The binder covers a mixed surface on the Culicoides protein CSON014539: a loop rich in serine and proline near the N-terminus, and a spread of hydrophobic side chains, mostly on helices, interspersed with lysine, arginine and histidine.

The target sequence is: MKSFIVALTLVLAVTASPSSPPKVEFAQVIGNCAETTGVSPEIIAKVKGHDLSFDDPKGKCFEKCMCSNLGLCDSEFKLNREKFSRHPDLAEKVAEFLPQCNELKSENDCETVHMRFKCIFEKVPEIVELKALGPPQTAD

The starting design, a 63-residue minibinder with two helices, is: SSDFFTKEERKKMDEMYDEFEKKWKEAKANGASEEELEEIYKEYVDAAQDYTMYVFIYGSAGQ

A model of the two together, with the target as the first chain:
Amino acid sequence: MKSFIVALTLVLAVTASPSSPPKVEFAQVIGNCAETTGVSPEIIAKVKGHDLSFDDPKGKCFEKCMCSNLGLCDSEFKLNREKFSRHPDLAEKVAEFLPQCNELKSENDCETVHMRFKCIFEKVPEIVELKALGPPQTAD
Amino acid sequence: SSDFFTKEERKKMDEMYDEFEKKWKEAKANGASEEELEEIYKEYVDAAQDYTMYVFIYGSAGQ
């Protein structure tokens, strides 16, 4: 279990073969979310593939954990329009549908996040088509 | 499989770290302040988070 190290570790620069700051390991964020929620690898694969038809509460809470830790949603779990609009071919459709999806709400936050993700991926199925193109060249 | 990132995605993340490490070491060798070094690291952290968000939003086809 390793936390992200944001601060520079300058004290170790000379005698411990001074190292640059540590590599950011977002694989650990994913692993921590999987451990915290207890979600199965099968459901994780479904989430990455945008197959959100599952009912498993652990998978829904995994989505919430990822949304929060990656900055994809705010403190009210509304999906960030800018993040979903980074690919220019999707921007108009995201602007049309994401506000509607962000109005969905359920009794608990895991379900709310799941509903919103399911909504936007169903309303803008072109997201799957653009995976093959990769990130835009100017994505910063 | 527990691997969220593909081989290509992990390679890209490694390249981002390598670019950061080169820039950070050069700046340190040229006398950059602690504040300047922290800014270089933050730029890398932000870029890595942005890339991970892209992977999560767009996913891998057929997963």

Every structure and outcome here reflects a computer model's view of the interface rather than a laboratory measurement. Each trial makes substitutions in the working design, meaning the best binder so far.

Trial 1 puts phenylalanine in place of both Tyr17 and Glu21 on the binder's first helix. Both original residues hydrogen-bond to target Ser20, and the tyrosine also bonds to the backbone of target Pro21 and rests against Pro22 and Lys23. Applied to this binder, the pair is predicted to be neutral for binding, so the starting design stays. Phe17 keeps only target Lys23, while Phe21 lies against target Ser20 and Pro21. New packing may offset the lost hydrogen bonds.

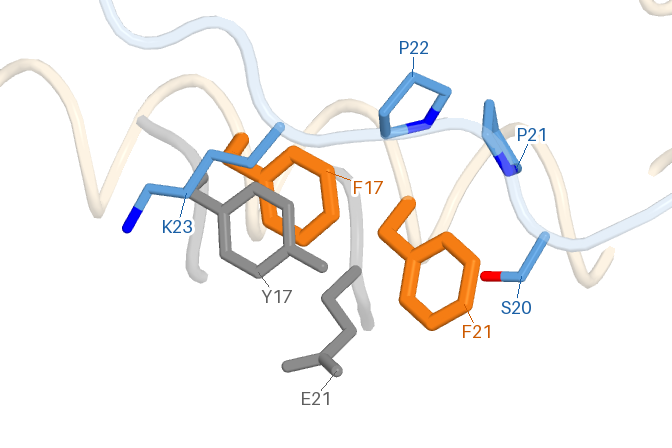
Phenylalanine in place of binder Tyr17 and Glu21, beside target Ser20 to Lys23, with old side chains gray, new ones orange and target residues blue. Here and below, any dashes link polar atoms that lie close in one sampled model; the text goes by what most predictions agree on, which may be fewer bonds.

Trial 2 puts aspartate in place of Tyr54, a second-helix residue that lies against target Gly134 and Pro135 and bonds to the glycine's backbone. The prediction: a better binder, which becomes the working design. Asp54 forms a salt bridge with target Arg86, and pairing with that positive charge is probably worth more than the contacts the ring gives up.

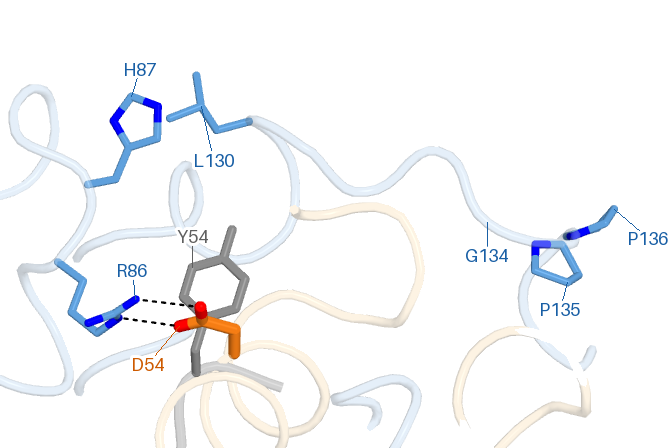
Aspartate in place of binder Tyr54, with target Arg86, Gly134 and Pro135.

Trial 3 puts glutamine in place of Glu9 and asparagine in place of Phe56. The glutamate, on the first helix, pairs with target Lys48; the phenylalanine, on the second, sits among target Val47, Met66, Leu70, Leu72 and Phe117. If these substitutions are made, the binder is expected to bind worse, and they are dropped. The binder shifts, Gln9 has no lasting partner, and Asn56 only grazes target Lys48. A polar amide may suit that greasy patch poorly, though the two effects cannot be separated.

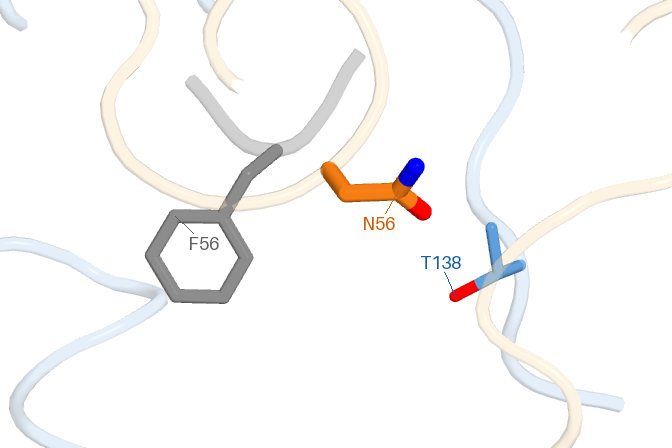
Asparagine in place of binder Phe56, with the old binder laid onto the new pose and target Thr138 shown.

Trial 4 puts phenylalanine in place of Tyr58, which, late in the second helix, bonds to the backbone of target Phe84 and touches Ile127. If this were done, predicted binding would be about the same, so the tyrosine stays. Phe58 nestles among target Phe84, His87, Leu90 and Ile127, apparently trading a hydrogen bond for packing of similar value.

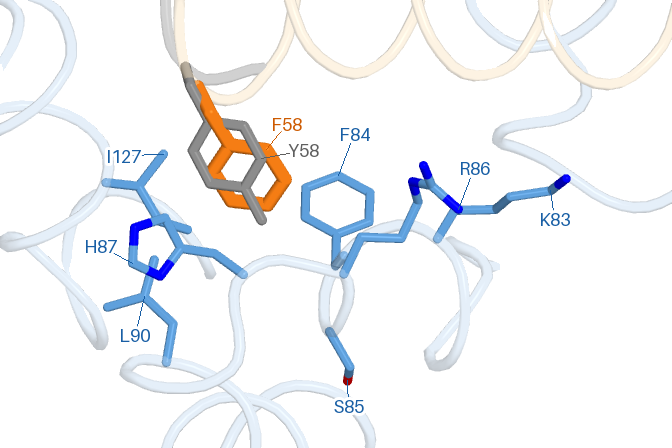
Phenylalanine in place of binder Tyr58, with target Phe84, His87, Leu90 and Ile127.

Trial 5 puts serine in place of Phe5 and methionine in place of Gly59, in the loops at either end of the binder. The phenylalanine covers target Phe26, Ala27 and Ile30, while the glycine brushes target His50. After these substitutions, the binder is predicted to bind much as before, and neither is kept. Ser5 retains target Phe26, and Met59 makes only glancing contacts. The binder repositions, bringing its Glu9 and Met13 against target Phe26, which may compensate for the missing ring.

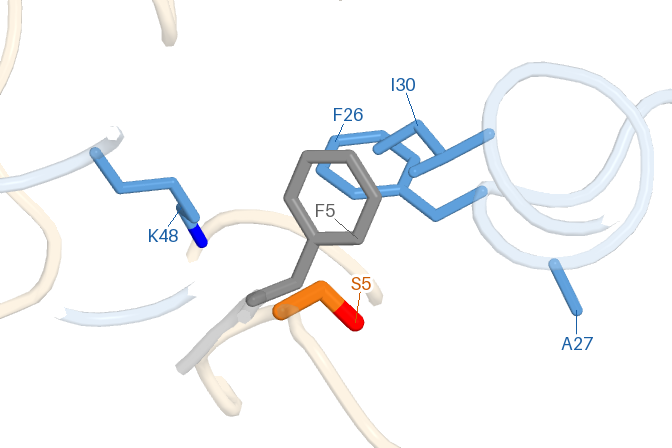
Serine in place of binder Phe5, with target Phe26, Ala27 and Ile30.

Trial 6 puts arginine in place of Tyr41, which reaches from the second helix to lean on target Pro21 and bond to the backbone of Pro22. The variant's computed affinity decreases, and the tyrosine is retained. Arg41 still meets target Pro21 but loses the hydrogen bond. A rigid ring tipped with a hydroxyl probably fits these prolines better than a flexible, charged chain.

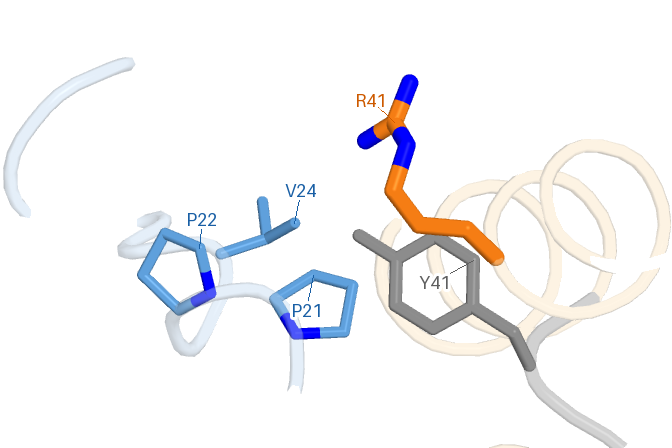
Arginine in place of binder Tyr41, with target Pro21, Pro22 and Val24.

Trial 7 puts tyrosine in place of Ile57 and histidine in place of Gln63. The isoleucine touches target Leu72, Lys83 and Phe84 and bonds through its backbone to target His50; the terminal glutamine has no regular partner. Together the substitutions are predicted to be neutral for binding, and are set aside. Tyr57 meets target Val47 and Leu72, while His63 stays free. One set of hydrophobic contacts seems to stand in for another.

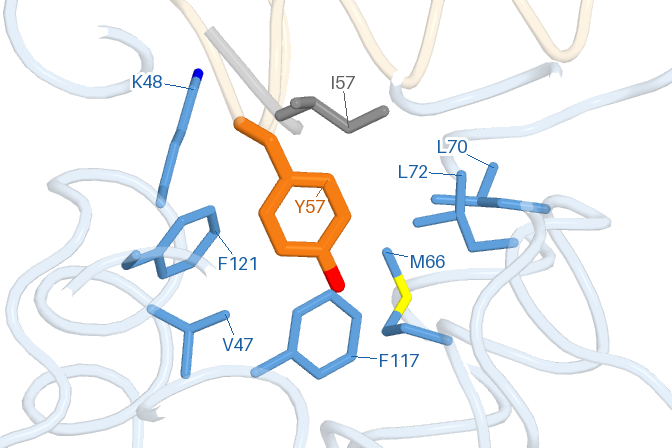
Tyrosine in place of binder Ile57, with target Val47, Met66 and Leu72.

Trial 8 puts valine in place of Ser1 and aspartate in place of both Thr6 and Tyr17. The serine touches target Gly31, the threonine skims target Lys48, and the tyrosine spans target Ser20 to Lys23. The modelled result: a worse binder, not carried forward. Val1 loses contact, Asp6 remains marginal, Asp17 reaches only target Lys23, and binder Glu21 leaves target Ser20. A looser hold on the proline-rich loop is a plausible cause, though no substitution is tested alone.

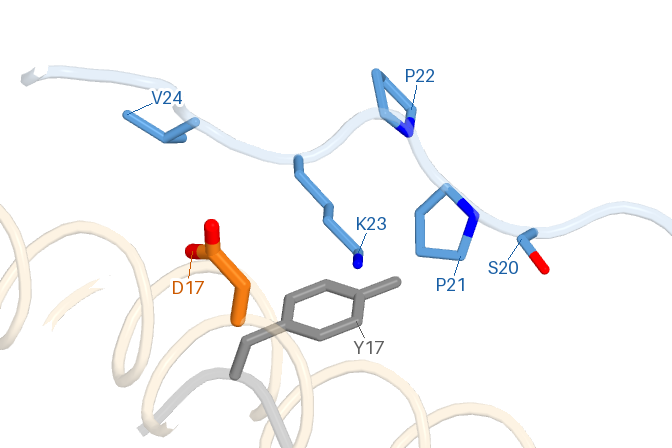
Aspartate in place of binder Tyr17, with target Ser20 to Val24.

Trial 9 puts arginine in place of Phe4 and glutamate in place of Lys28. The phenylalanine presses on target Ile30 and Lys48, bonding to the latter through its backbone, while the first-helix lysine just reaches target Ser17 and Pro18. If both are made, the binder is predicted to bind worse, so the working design stands. The variant cannot be placed reliably, leaving its contacts unknown. One guess is that arginine is unwelcome beside a hydrophobic patch and another positive charge.

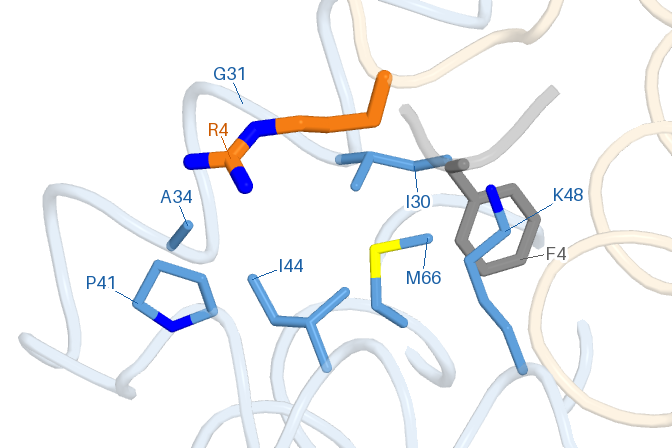
Arginine in place of binder Phe4, with target Ile30, Ile44 and Lys48.

Trial 10 puts phenylalanine in place of Ser2, a loop residue with no consistent hold on the target. Were this change made, modelled binding would be essentially untouched, and the serine stays. Phe2 finds target Pro41 and Ile44, but packing at a presumably mobile chain end may add little.

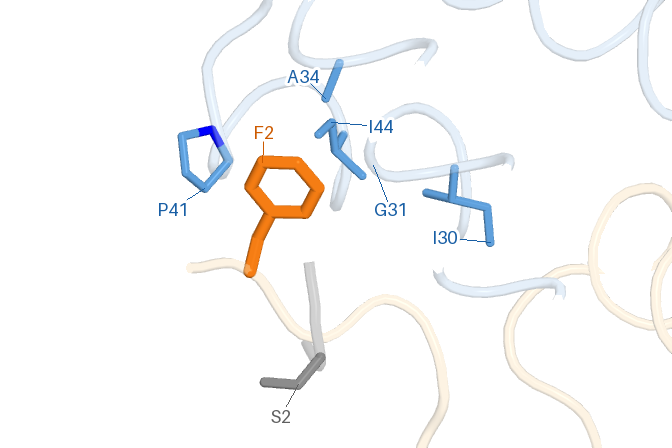
Phenylalanine in place of binder Ser2, with the old binder laid onto the new pose and target Pro41 and Ile44 shown.

Trial 11 puts histidine in place of Phe5, which covers target Phe26, Ala27 and Ile30, and tyrosine in place of Lys25, which grazes target Ser20. After these substitutions, the binder is expected to bind more loosely, and both are discarded. No dependable arrangement emerges to explain why. Serine is tolerated at position 5 in trial 5, so losing phenylalanine need not be the cause; histidine itself or Tyr25 could be responsible.

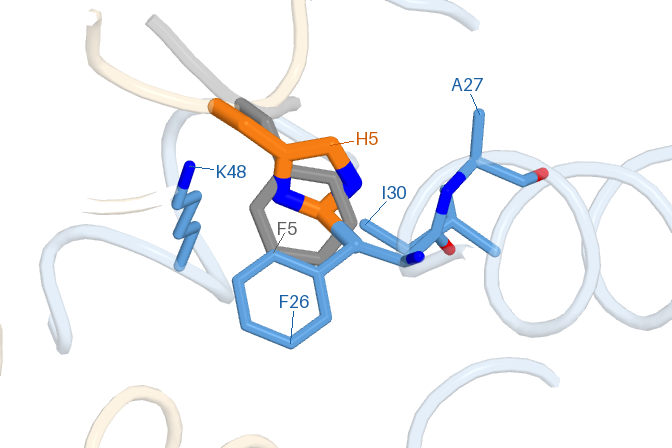
Histidine in place of binder Phe5, with target Phe26, Ala27 and Ile30.

Trial 12 puts glutamate in place of Asp14, the salt-bridge partner of target Lys23, and tryptophan in place of Tyr17, which lies along target Ser20 to Lys23. The variant's predicted affinity falls, and the working design is unchanged. Glu14 preserves the bridge. Trp17 touches target Pro22 and Lys23 without the tyrosine's hydrogen bonds, and binder Glu21 loses target Ser20. Phenylalanine also lacks those bonds in trial 1, so the trouble may instead be a bulkier ring disturbing its neighbours.

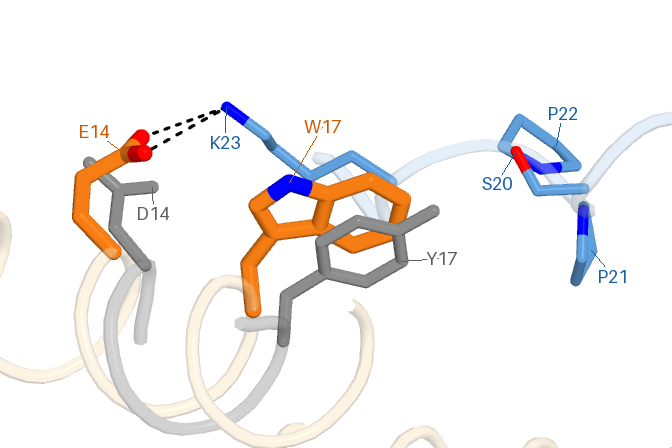
Tryptophan in place of binder Tyr17 and glutamate in place of Asp14, with target Ser20 to Lys23.

Trial 13 puts alanine in place of Phe20, valine in place of Thr52 and isoleucine in place of Ser60. The phenylalanine touches target Pro21, the threonine sits against target Phe26 and Leu70, and the serine has no stable contact. This set is predicted to be beneficial for binding, and all three enter the working design. Ala20 and Ile60 do not engage the target, but binder Tyr17 and Glu21 now rest on target Pro21. Val52 keeps the threonine's partners, and a methyl instead of a hydroxyl plausibly suits them, although the credit cannot be divided.

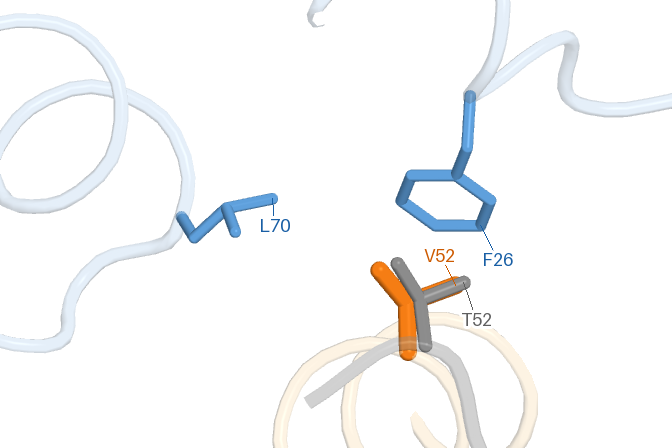
Valine in place of binder Thr52, with target Phe26 and Leu70.

Trial 14 puts valine in place of Phe4, histidine in place of Phe5 and lysine in place of Tyr51. The phenylalanines together cover target Phe26, Ala27, Ile30, Ile44 and Lys48, while the tyrosine has no settled partner. The prediction: a far worse binder, which is abandoned. Its position on the target is too uncertain to read contacts from. Stripping both rings from the opening loop may remove a hydrophobic anchor.

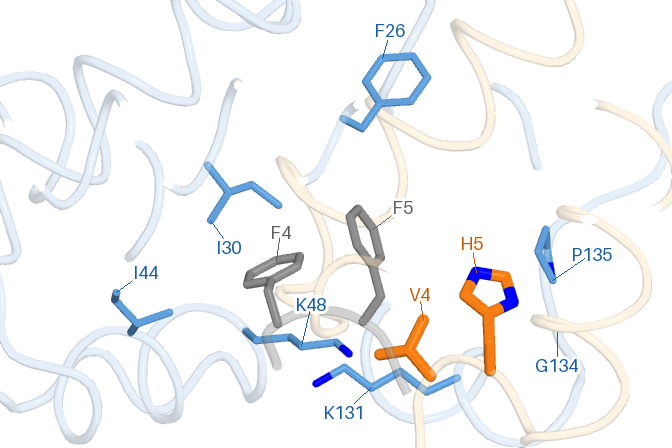
Valine in place of binder Phe4 and histidine in place of Phe5, laid onto the earlier design's pose, with target Phe26, Ile30, Ile44 and Lys48.

Trial 15 puts phenylalanine in place of the unengaged Ser2 and valine in place of Phe56, which sits among target Val47, Met66, Leu72 and Phe117 and bonds through its backbone to target His50. If these are made, the binder is predicted to bind far better, and both join the working design. Phe2 merely brushes target Gly31. Val56 gives up the ring's packing but keeps its bond, the backbones of binder Val55 and Val56 now bond to target Lys131, and binder Phe4 reaches target Met66. Since Phe2 alone is neutral in an earlier design, valine is the likelier cause. Given the asparagine result, a side chain both small and nonpolar may be what lets this segment settle.

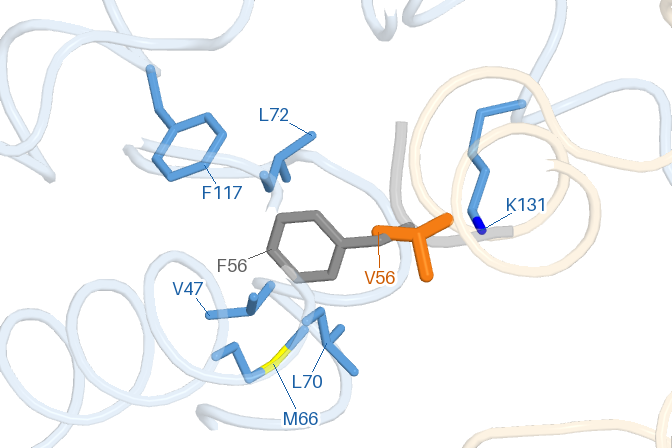
Valine in place of binder Phe56, with target Val47, Met66, Leu72, Phe117 and Lys131.

Trial 16 puts glutamine in place of Arg10, which skims target Ala27 from the first helix, and phenylalanine in place of Tyr58. That tyrosine now lies against target His87, Leu90, Ile127 and Leu130 and bonds to the backbones of target Phe84 and Lys131. If both were made, computed binding would hardly change, so neither is adopted. Gln10 stays peripheral, and Phe58 loses the hydrogen bonds but contacts target Phe84, His87, Leu90 and Ile127, suggesting that the ring does most of the work.

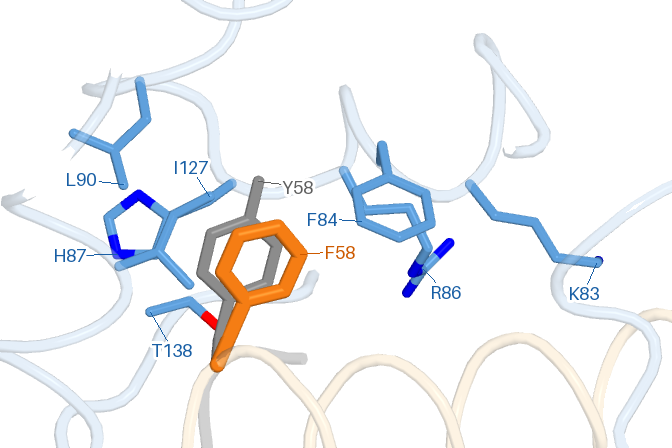
Phenylalanine in place of binder Tyr58, with target Phe84, Arg86, His87 and Ile127.

Trial 17 puts glutamine in place of Glu38, a second-helix residue without a steady partner, and again phenylalanine in place of Tyr58, in its niche by target Leu90 and Ile127. Afterwards the binder is expected to bind as before, and the working design stays. Gln38 remains unengaged, and Phe58 packs as in trial 16. Small gains and losses elsewhere appear to cancel.

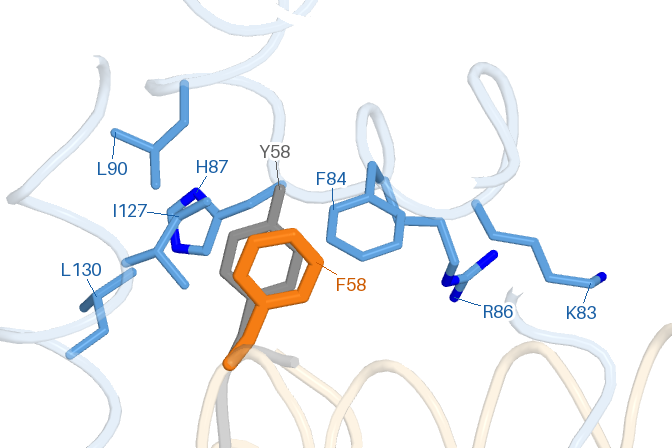
Phenylalanine in place of binder Tyr58, with target Phe84, Leu90, Ile127 and Leu130.

Trial 18 puts lysine in place of Glu39, phenylalanine in place of Tyr58 and glycine in place of Ala61. Only the tyrosine, in the same niche, has lasting target contacts. The variant's predicted affinity is maintained, and it is not taken up. Lys39 on the second helix and Gly61 in the tail find no partners, and Phe58 repeats its packing, again implying that the hydroxyl is dispensable.

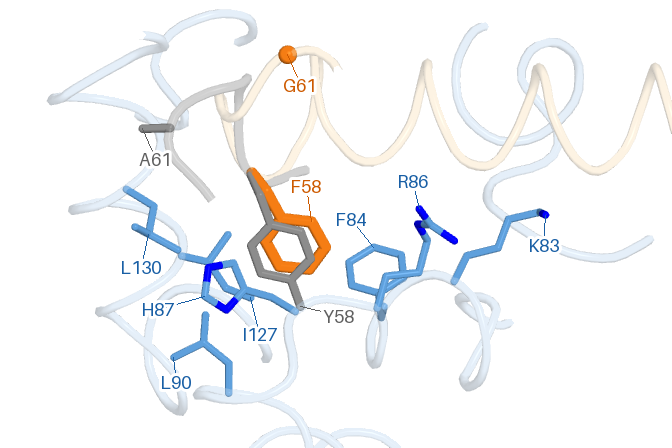
Phenylalanine in place of binder Tyr58 and glycine in place of Ala61, with target Phe84, His87, Leu90 and Ile127.

The best design overall comes from trial 15 and is predicted to bind far better than the start. It carries Phe2, Ala20, Val52, Asp54, Val56 and Ile60.

Its sequence is: SFDFFTKEERKKMDEMYDEAEKKWKEAKANGASEEELEEIYKEYVDAAQDYVMDVVIYGIAGQ

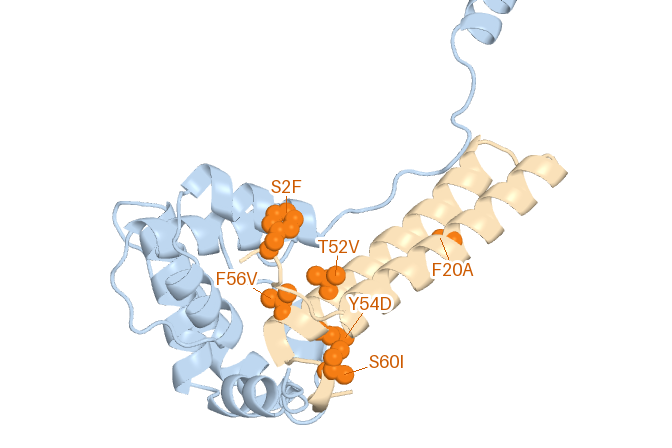
The whole final complex, with the target pale blue, the binder pale orange and side chains that differ from the start as orange spheres.

Along the target's proline-rich loop, the predictions favor tyrosine at binder position 41 and a ring of tyrosine or phenylalanine size at 17, supported by binder Glu21 and Trp24 and by an acid at 14 facing target Lys23. Over the hydrophobic patch around target Phe26 and Ile30, they favor phenylalanine at binder position 4 and, less strictly, at 5, with valine at 52 a plausible help.

Near the end of the second helix, they favor aspartate at binder position 54 opposite target Arg86, probably a small nonpolar residue at 56 with its backbone available to target His50 and Lys131, a sizeable hydrophobic side chain at 57, and either tyrosine or phenylalanine at 58.

The clearest thing to avoid is arginine at binder position 41. The predictions also disfavor variants carrying arginine or valine at 4, histidine at 5, aspartate or tryptophan at 17, or asparagine at 56, though each of these appears only alongside other substitutions.